The target is peptide methionine sulfoxide reductase MsrA, an enzyme that repairs oxidized methionine in proteins. The site was a patch of helices and loops where tryptophan and tyrosine rings lay among several glutamates. Every structure and every statement about binding here rests on computation rather than experiment.

Target sequence: MPLHPDHAPQGRDTPLPISGTHLVNGQAMQPPWPEGMEEIVLGLGCFWGAERLFWELPGVHVTAVGYAGGVTPNPTYEETCSGRTGHAEVVRVVFDPRRVDLETLLRVFWEAHDPTQGHRQGNDIGSQYRSIILTTTPGQREAAERSREAYGEALSRSGTGPVTTEIEPLEAFYYAEEYHQQYLAKNPGGYCGLKGTGVSCPIG

Starting design, a helical minibinder of 83 residues: DEIKEEYRNFLKYLAEKMSSEYLINIFKDIYKLKKEGKLTIENLFELYKKYKEISGKNFNILVGIVKNDEELYKELIEELKSR

In the starting model, the binder met the target mainly through its first and fourth helices. Each trial was made from and compared with the parent sequence, meaning the best design up to that point.

## Trial 1: E6Y/N60V

The E6Y/N60V variant was predicted to bind less tightly than the parent sequence. The binder's Glu6, in helix 1, had rested against target Glu177 and Tyr179. Its Asn60, in helix 4, had touched target Trp48, Tyr183, Gly190 and Tyr191, with hydrogen bonds to Tyr183 and the backbone of Tyr191. The variant could not be placed reliably on the target. Valine cannot make side-chain hydrogen bonds, which may have mattered, but the effects of the two substitutions could not be separated.

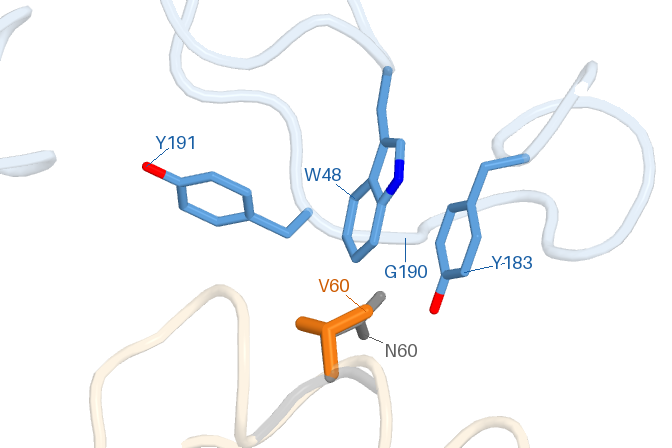
N60V is laid onto the earlier design's pose, with the old side chain in gray, the new one in orange and target Trp48, Tyr183, Gly190 and Tyr191 in blue. These views use one predicted model apiece and draw its polar contacts as dashes; the text goes by what most predictions agree on, which may be fewer bonds.

## Trial 2: E6A/K57E

Next came E6A/K57E, which worsened predicted binding. The binder's Lys57 had reached from helix 4 in among target Cys46, Trp48, Tyr77 and Tyr191 to form a salt bridge with target Glu89. No dependable pose emerged, but a glutamate there would presumably have faced a like charge. Alanine also shortened the binder side chain next to target Glu177 and Tyr179, so either substitution could have contributed.

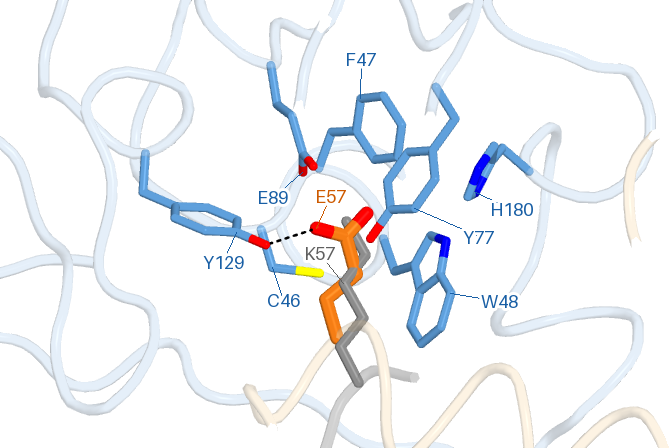
K57E is shown among target residues including Cys46, Trp48, Tyr77 and Glu89.

## Trial 3: K57I

For K57I, computed binding was lower, and the binder's placement became uncertain. Lysine had offered both a hydrocarbon stem for the target's aromatic rings and a charged tip for its Glu89. Isoleucine is hydrophobic but short, branched and neutral, so it probably could not fill both roles.

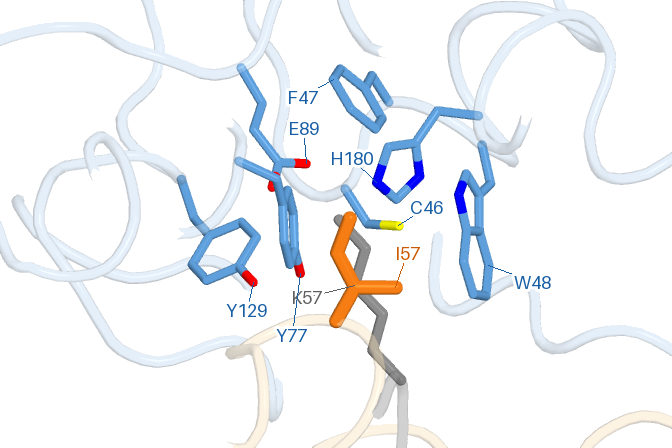
K57I is shown with target Cys46, Phe47, Trp48, Tyr77 and Glu89.

## Trial 4: K57Q

The K57Q variant was expected to bind less avidly than the parent sequence. Glutamine is flexible and polar, but it lacks the charge needed for a salt bridge to target Glu89. That was a plausible cause, although the complex was too uncertain to show what the new side chain did.

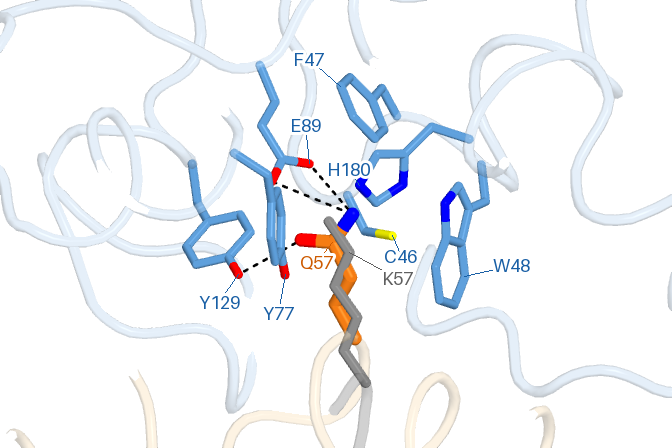
K57Q appears alongside target Trp48, Tyr77, Glu89 and Tyr129.

## Trial 5: I61V

In the calculations, the I61V variant bound less tightly than the parent sequence. The binder's Ile61, in helix 4, had nestled against target Trp48, Tyr77 and Tyr179. Valine keeps the branching but is one carbon smaller and may have left that aromatic surface poorly covered. There was no trustworthy pose in which to check this.

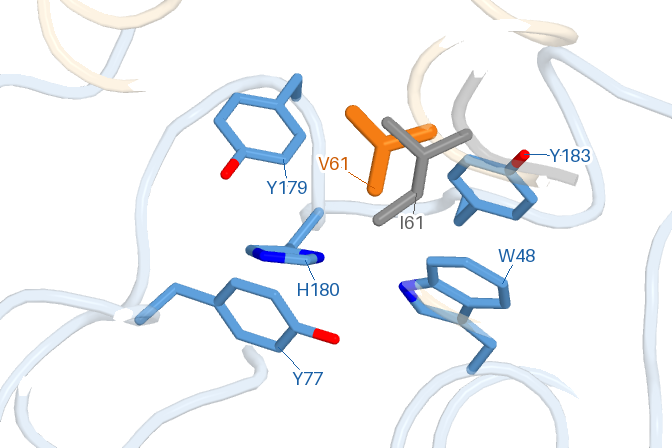
I61V is shown with target Trp48, Tyr77, Tyr179, His180 and Tyr183.

## Trial 6: N58A

This trial introduced N58A, which weakened modelled binding. The binder's Asn58, in helix 4, had formed a hydrogen bond with target Tyr77, something alanine's methyl group cannot do. The variant's position was unresolved, but loss of that bond was the simplest reading.

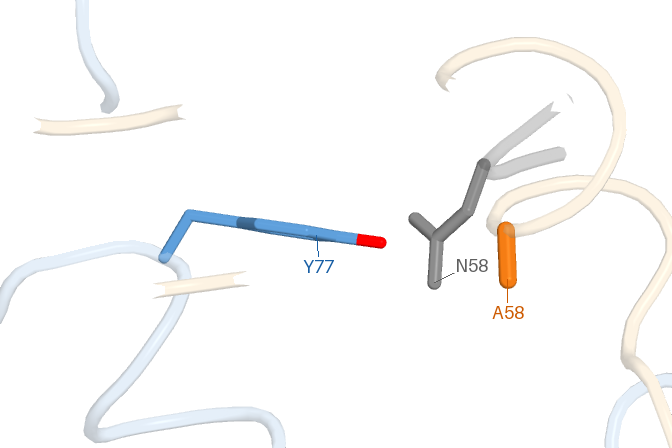
N58A is shown beside target Tyr77.

## Trial 7: F10R

For F10R, predicted affinity was lower. The binder's Phe10 had leaned from helix 1 onto target Tyr77, and with arginine there the binder found no convincing placement. A flexible, charged side chain was probably a poor replacement for a flat, nonpolar ring against that tyrosine.

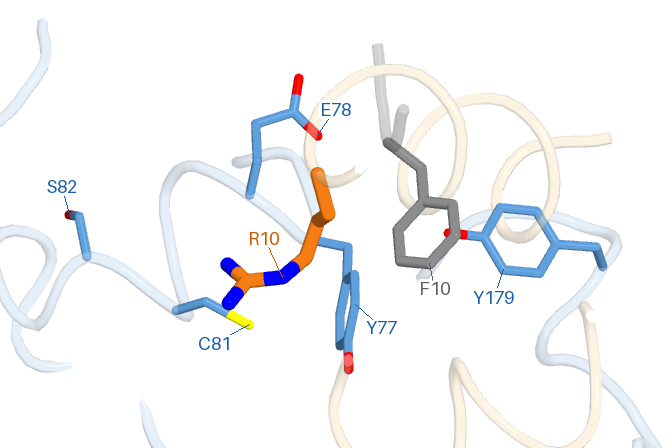
F10R is laid onto the earlier design's pose near target Tyr77, Glu78, Cys81 and Tyr179.

## Trial 8: I61L

The I61L variant was predicted to bind less avidly than the parent sequence, and it gave no reliable complex. Leucine matches isoleucine in size but branches one carbon farther out. Together with the valine result, this suggested that the surface formed by target Trp48, Tyr77 and Tyr179 was sensitive to shape as well as hydrophobicity.

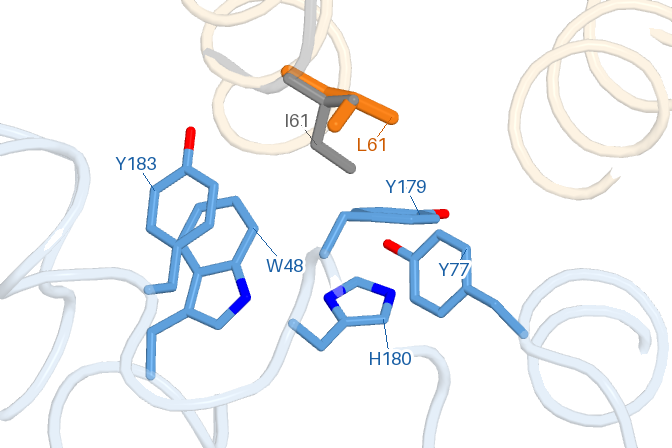
I61L is laid onto the earlier design's pose beside target Trp48, Tyr77 and Tyr179.

## Trial 9: Y13F

The Y13F variant was computed to bind less tightly than the parent sequence. The binder's Tyr13, in helix 1, had lain against target Glu78 and Cys81. Phenylalanine removes only the hydroxyl, which may have suited this partly polar spot. However, the tyrosine had shown no hydrogen bond to the target and the variant's pose was uncertain, so the contacts did not explain the loss.

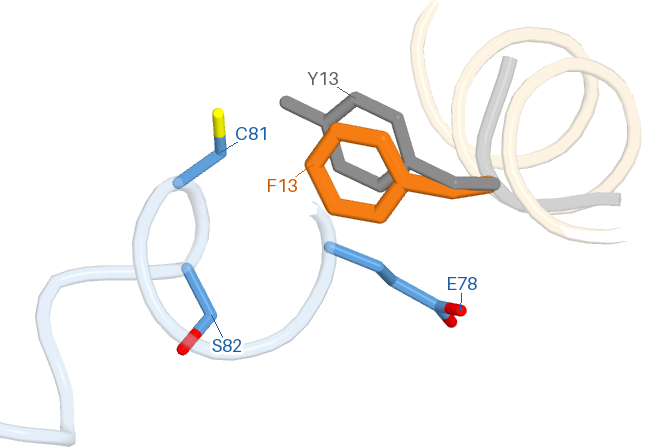
Y13F is shown with target Glu78, Cys81 and Ser82.

## Trial 10: K57F

Then came K57F, which left predicted binding about the same. The binder adopted a different pose, in which its Phe57 made no persistent contact with the target. The ring therefore did not take over lysine's place beside target Glu89, and the tie described a different arrangement of the two proteins. The starting design remained the parent sequence.

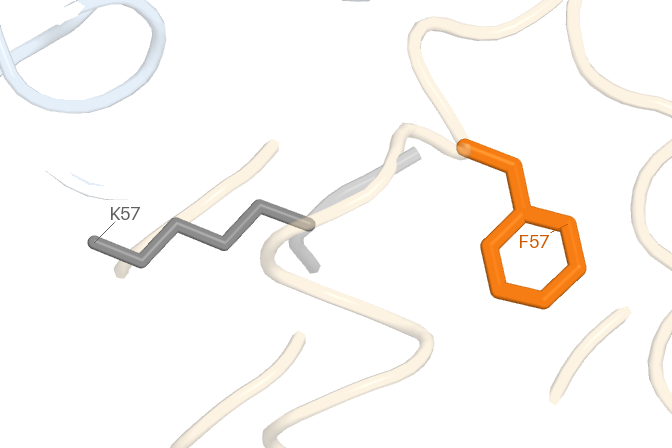
K57F is shown with the old binder laid onto the new pose and no target residue near enough to draw.

## Trial 11: Y13R/K67M

For Y13R/K67M, modelled binding was lower. The binder lost the ring that had met target Glu78 and Cys81, along with a helix 4 lysine that had only grazed target Pro188. Arginine might seem a natural partner for target Glu78, but no credible pose emerged to support that pairing, and neither substitution could be blamed alone.

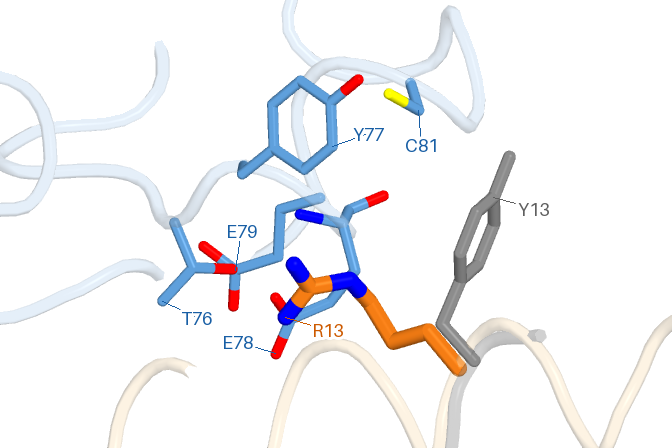
Y13R is laid onto the earlier design's pose near target Thr76, Tyr77, Glu78, Glu79 and Cys81.

## Trial 12: N9R

The N9R variant was expected to bind far more avidly than the parent sequence. The binder's Asn9, in helix 1, had scarcely reached target Glu78. Arginine lay against target Thr76 and Glu78 and formed salt bridges with target Glu78 and Glu177, while the backbone of binder Phe10 gained a hydrogen bond to target Glu78. Arginine's length and broad, positively charged head apparently let it span the two acidic groups. This variant became the parent sequence.

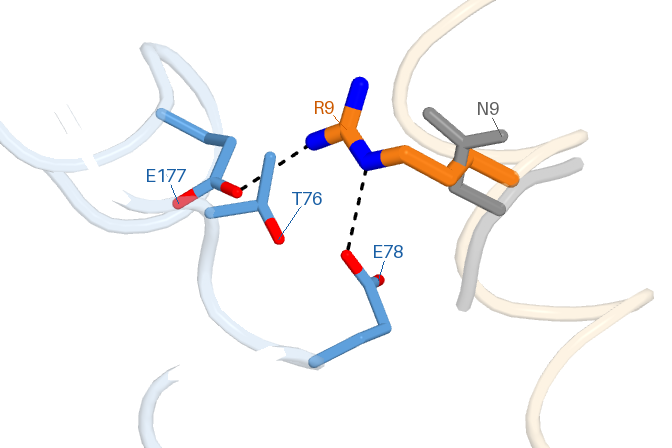
N9R is shown with target Thr76, Glu78 and Glu177.

## Trial 13: R9H

The R9H variant was predicted to bind far less tightly than the new parent sequence, and it could not be positioned with confidence. Histidine is shorter than arginine and mostly uncharged at neutral pH, so it probably could not sustain the salt bridges to target Glu78 and Glu177. The binder kept Arg9.

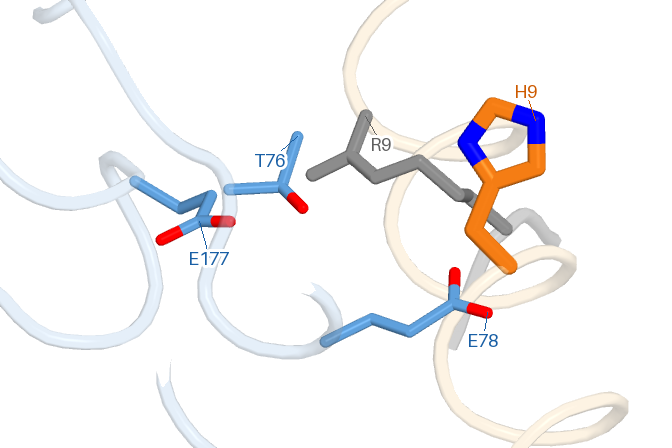
R9H appears beside target Thr76, Glu78 and Glu177.

## Trial 14: Y48K

This trial introduced Y48K, which improved computed binding. Neither tyrosine nor lysine at this position in the binder's helix 3 made lasting contact with the target, and elsewhere a contact between binder Ile3 and target Glu178 was lost. The contacts thus did not explain the gain. Added positive charge facing an acidic target, or an effect on the binder's own fold, were possibilities. Y48K was carried forward alongside N9R.

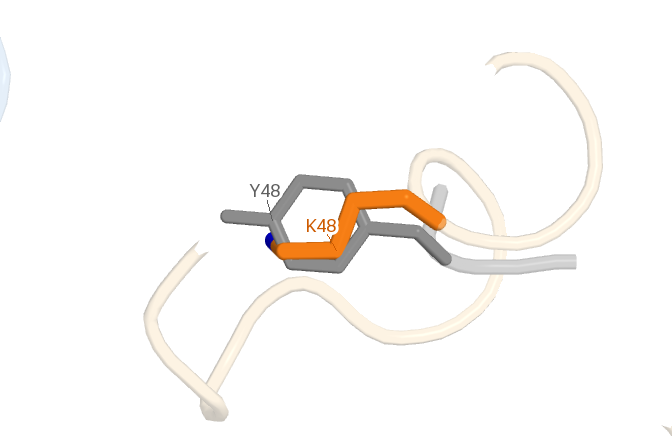
Y48K is shown with no target residue close enough to draw.

## Trial 15: E6G/I41K

For E6G/I41K, predicted binding was higher. Binder Gly6 only brushed target Glu177 and Tyr179, where the glutamate had rested, while binder Lys41 in helix 3 settled against target Gly189, which the isoleucine had hardly reached. Elsewhere, binder Ile3 regained its contact with target Glu178, and binder Asn60 and Asn68 picked up hydrogen bonds to the backbones of target Tyr191 and Lys186, respectively.

Removing a carboxylate beside target Glu177 may have eased repulsion, and both substitutions made the binder more positive. Neither was tested alone, so the credit belonged to the pair, and both entered the parent sequence.

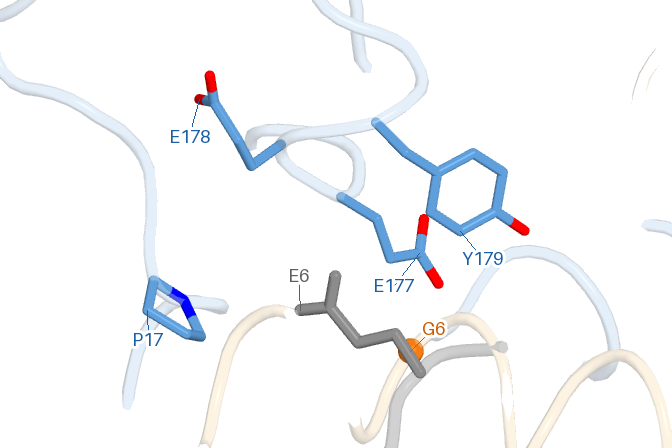
E6G is shown with target Pro17, Glu177, Glu178 and Tyr179.

## Trial 16: N58A/N60W

The N58A/N60W variant was expected to bind far less avidly than the parent sequence. Binder Ala58 lost the hydrogen bond to target Tyr77. Binder Trp60 lay against target Trp48, Gly190 and Tyr191 and kept its backbone hydrogen bond to target Tyr183, but the asparagine's side-chain bonds to target Tyr183 and Tyr191 disappeared. Binder Lys57 also lost touch with target Tyr191.

New contacts from binder Arg9 to target Glu78, and from binder Lys67 to the backbone of target Pro188, did not compensate. Bulk seemed a poor exchange for well-placed amides, though each substitution's share of the loss was unknown. Neither was kept.

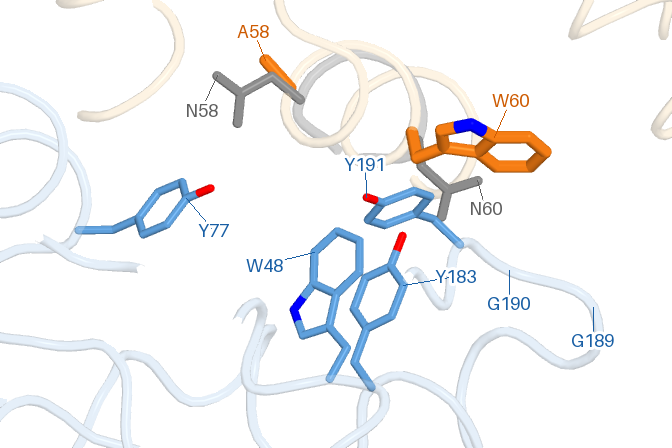
N58A/N60W is shown with target Trp48, Tyr77, Tyr183, Gly190 and Tyr191.

## Trial 17: K57Q

Made this time from the updated parent sequence, the K57Q variant was predicted to bind far less tightly. Binder Gln57 still sat against target Cys46, Trp48 and Tyr77 and formed hydrogen bonds to target Tyr77, Glu89 and Tyr129, while binder Asn58 added packing against target Tyr77. Gone were the salt bridge to target Glu89, the lysine's contact with target Tyr191, and the bond from binder Asn68 to the backbone of target Lys186. Neutral hydrogen bonds apparently could not replace the charge pair in this pocket, and the binder kept Lys57.

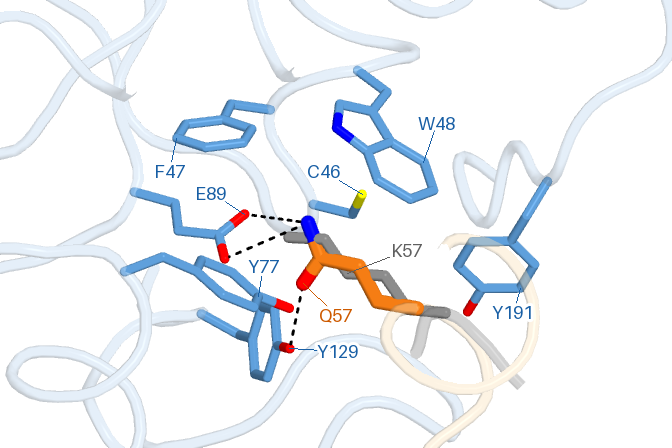
K57Q is shown among target Cys46, Trp48, Tyr77, Glu89, Tyr129 and Tyr191.

## The resulting design and the target's preferences

The best design overall came from trial 15. It carried E6G/N9R/I41K/Y48K, had a confidently modelled interface, and was predicted to bind far better than the start.

Its sequence: DEIKEGYRRFLKYLAEKMSSEYLINIFKDIYKLKKEGKLTKENLFELKKKYKEISGKNFNILVGIVKNDEELYKELIEELKSR

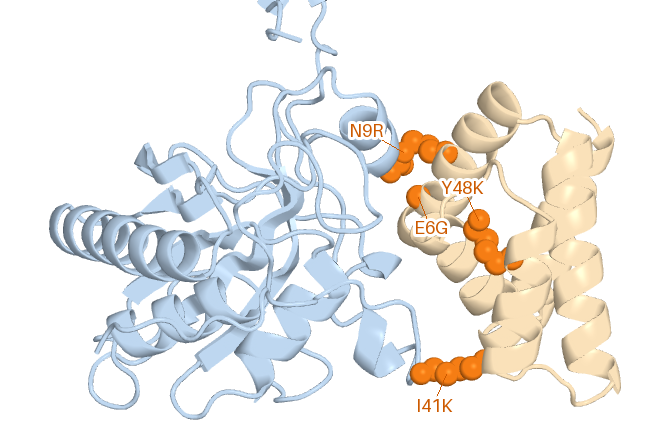
The whole final complex is shown with the target in pale blue, the binder in pale orange and the side chains that differ from the start as orange spheres.

The predictions favored a binder with two long, positively charged anchors: Arg9 spanning target Glu78 and Glu177, and Lys57 reaching past aromatic rings to target Glu89. Around these, they favored isoleucine at binder position 61 against target Trp48, Tyr77 and Tyr179, phenylalanine at binder position 10 against target Tyr77, and tyrosine at binder position 13 beside target Glu78 and Cys81. Small amides supplied hydrogen bonds, from binder Asn58 to target Tyr77 and from binder Asn60 to target Tyr183 and Tyr191, although the latter asparagine was only ever changed in pairs. Binder Asn68 bonded to target Lys186 and Asn187 but was never varied.

At the edge of the interface and beyond it, the favored substitutions made the binder more positive, though charge was not established as the cause and arginine was no help at binder position 10 or, in a paired change, at position 13. Within this pose, the predictions argued against shortening or neutralizing either anchor, giving up the hydrogen-bonding asparagines, and assuming that conservative changes to the binder's Ile61 or Tyr13 would be harmless.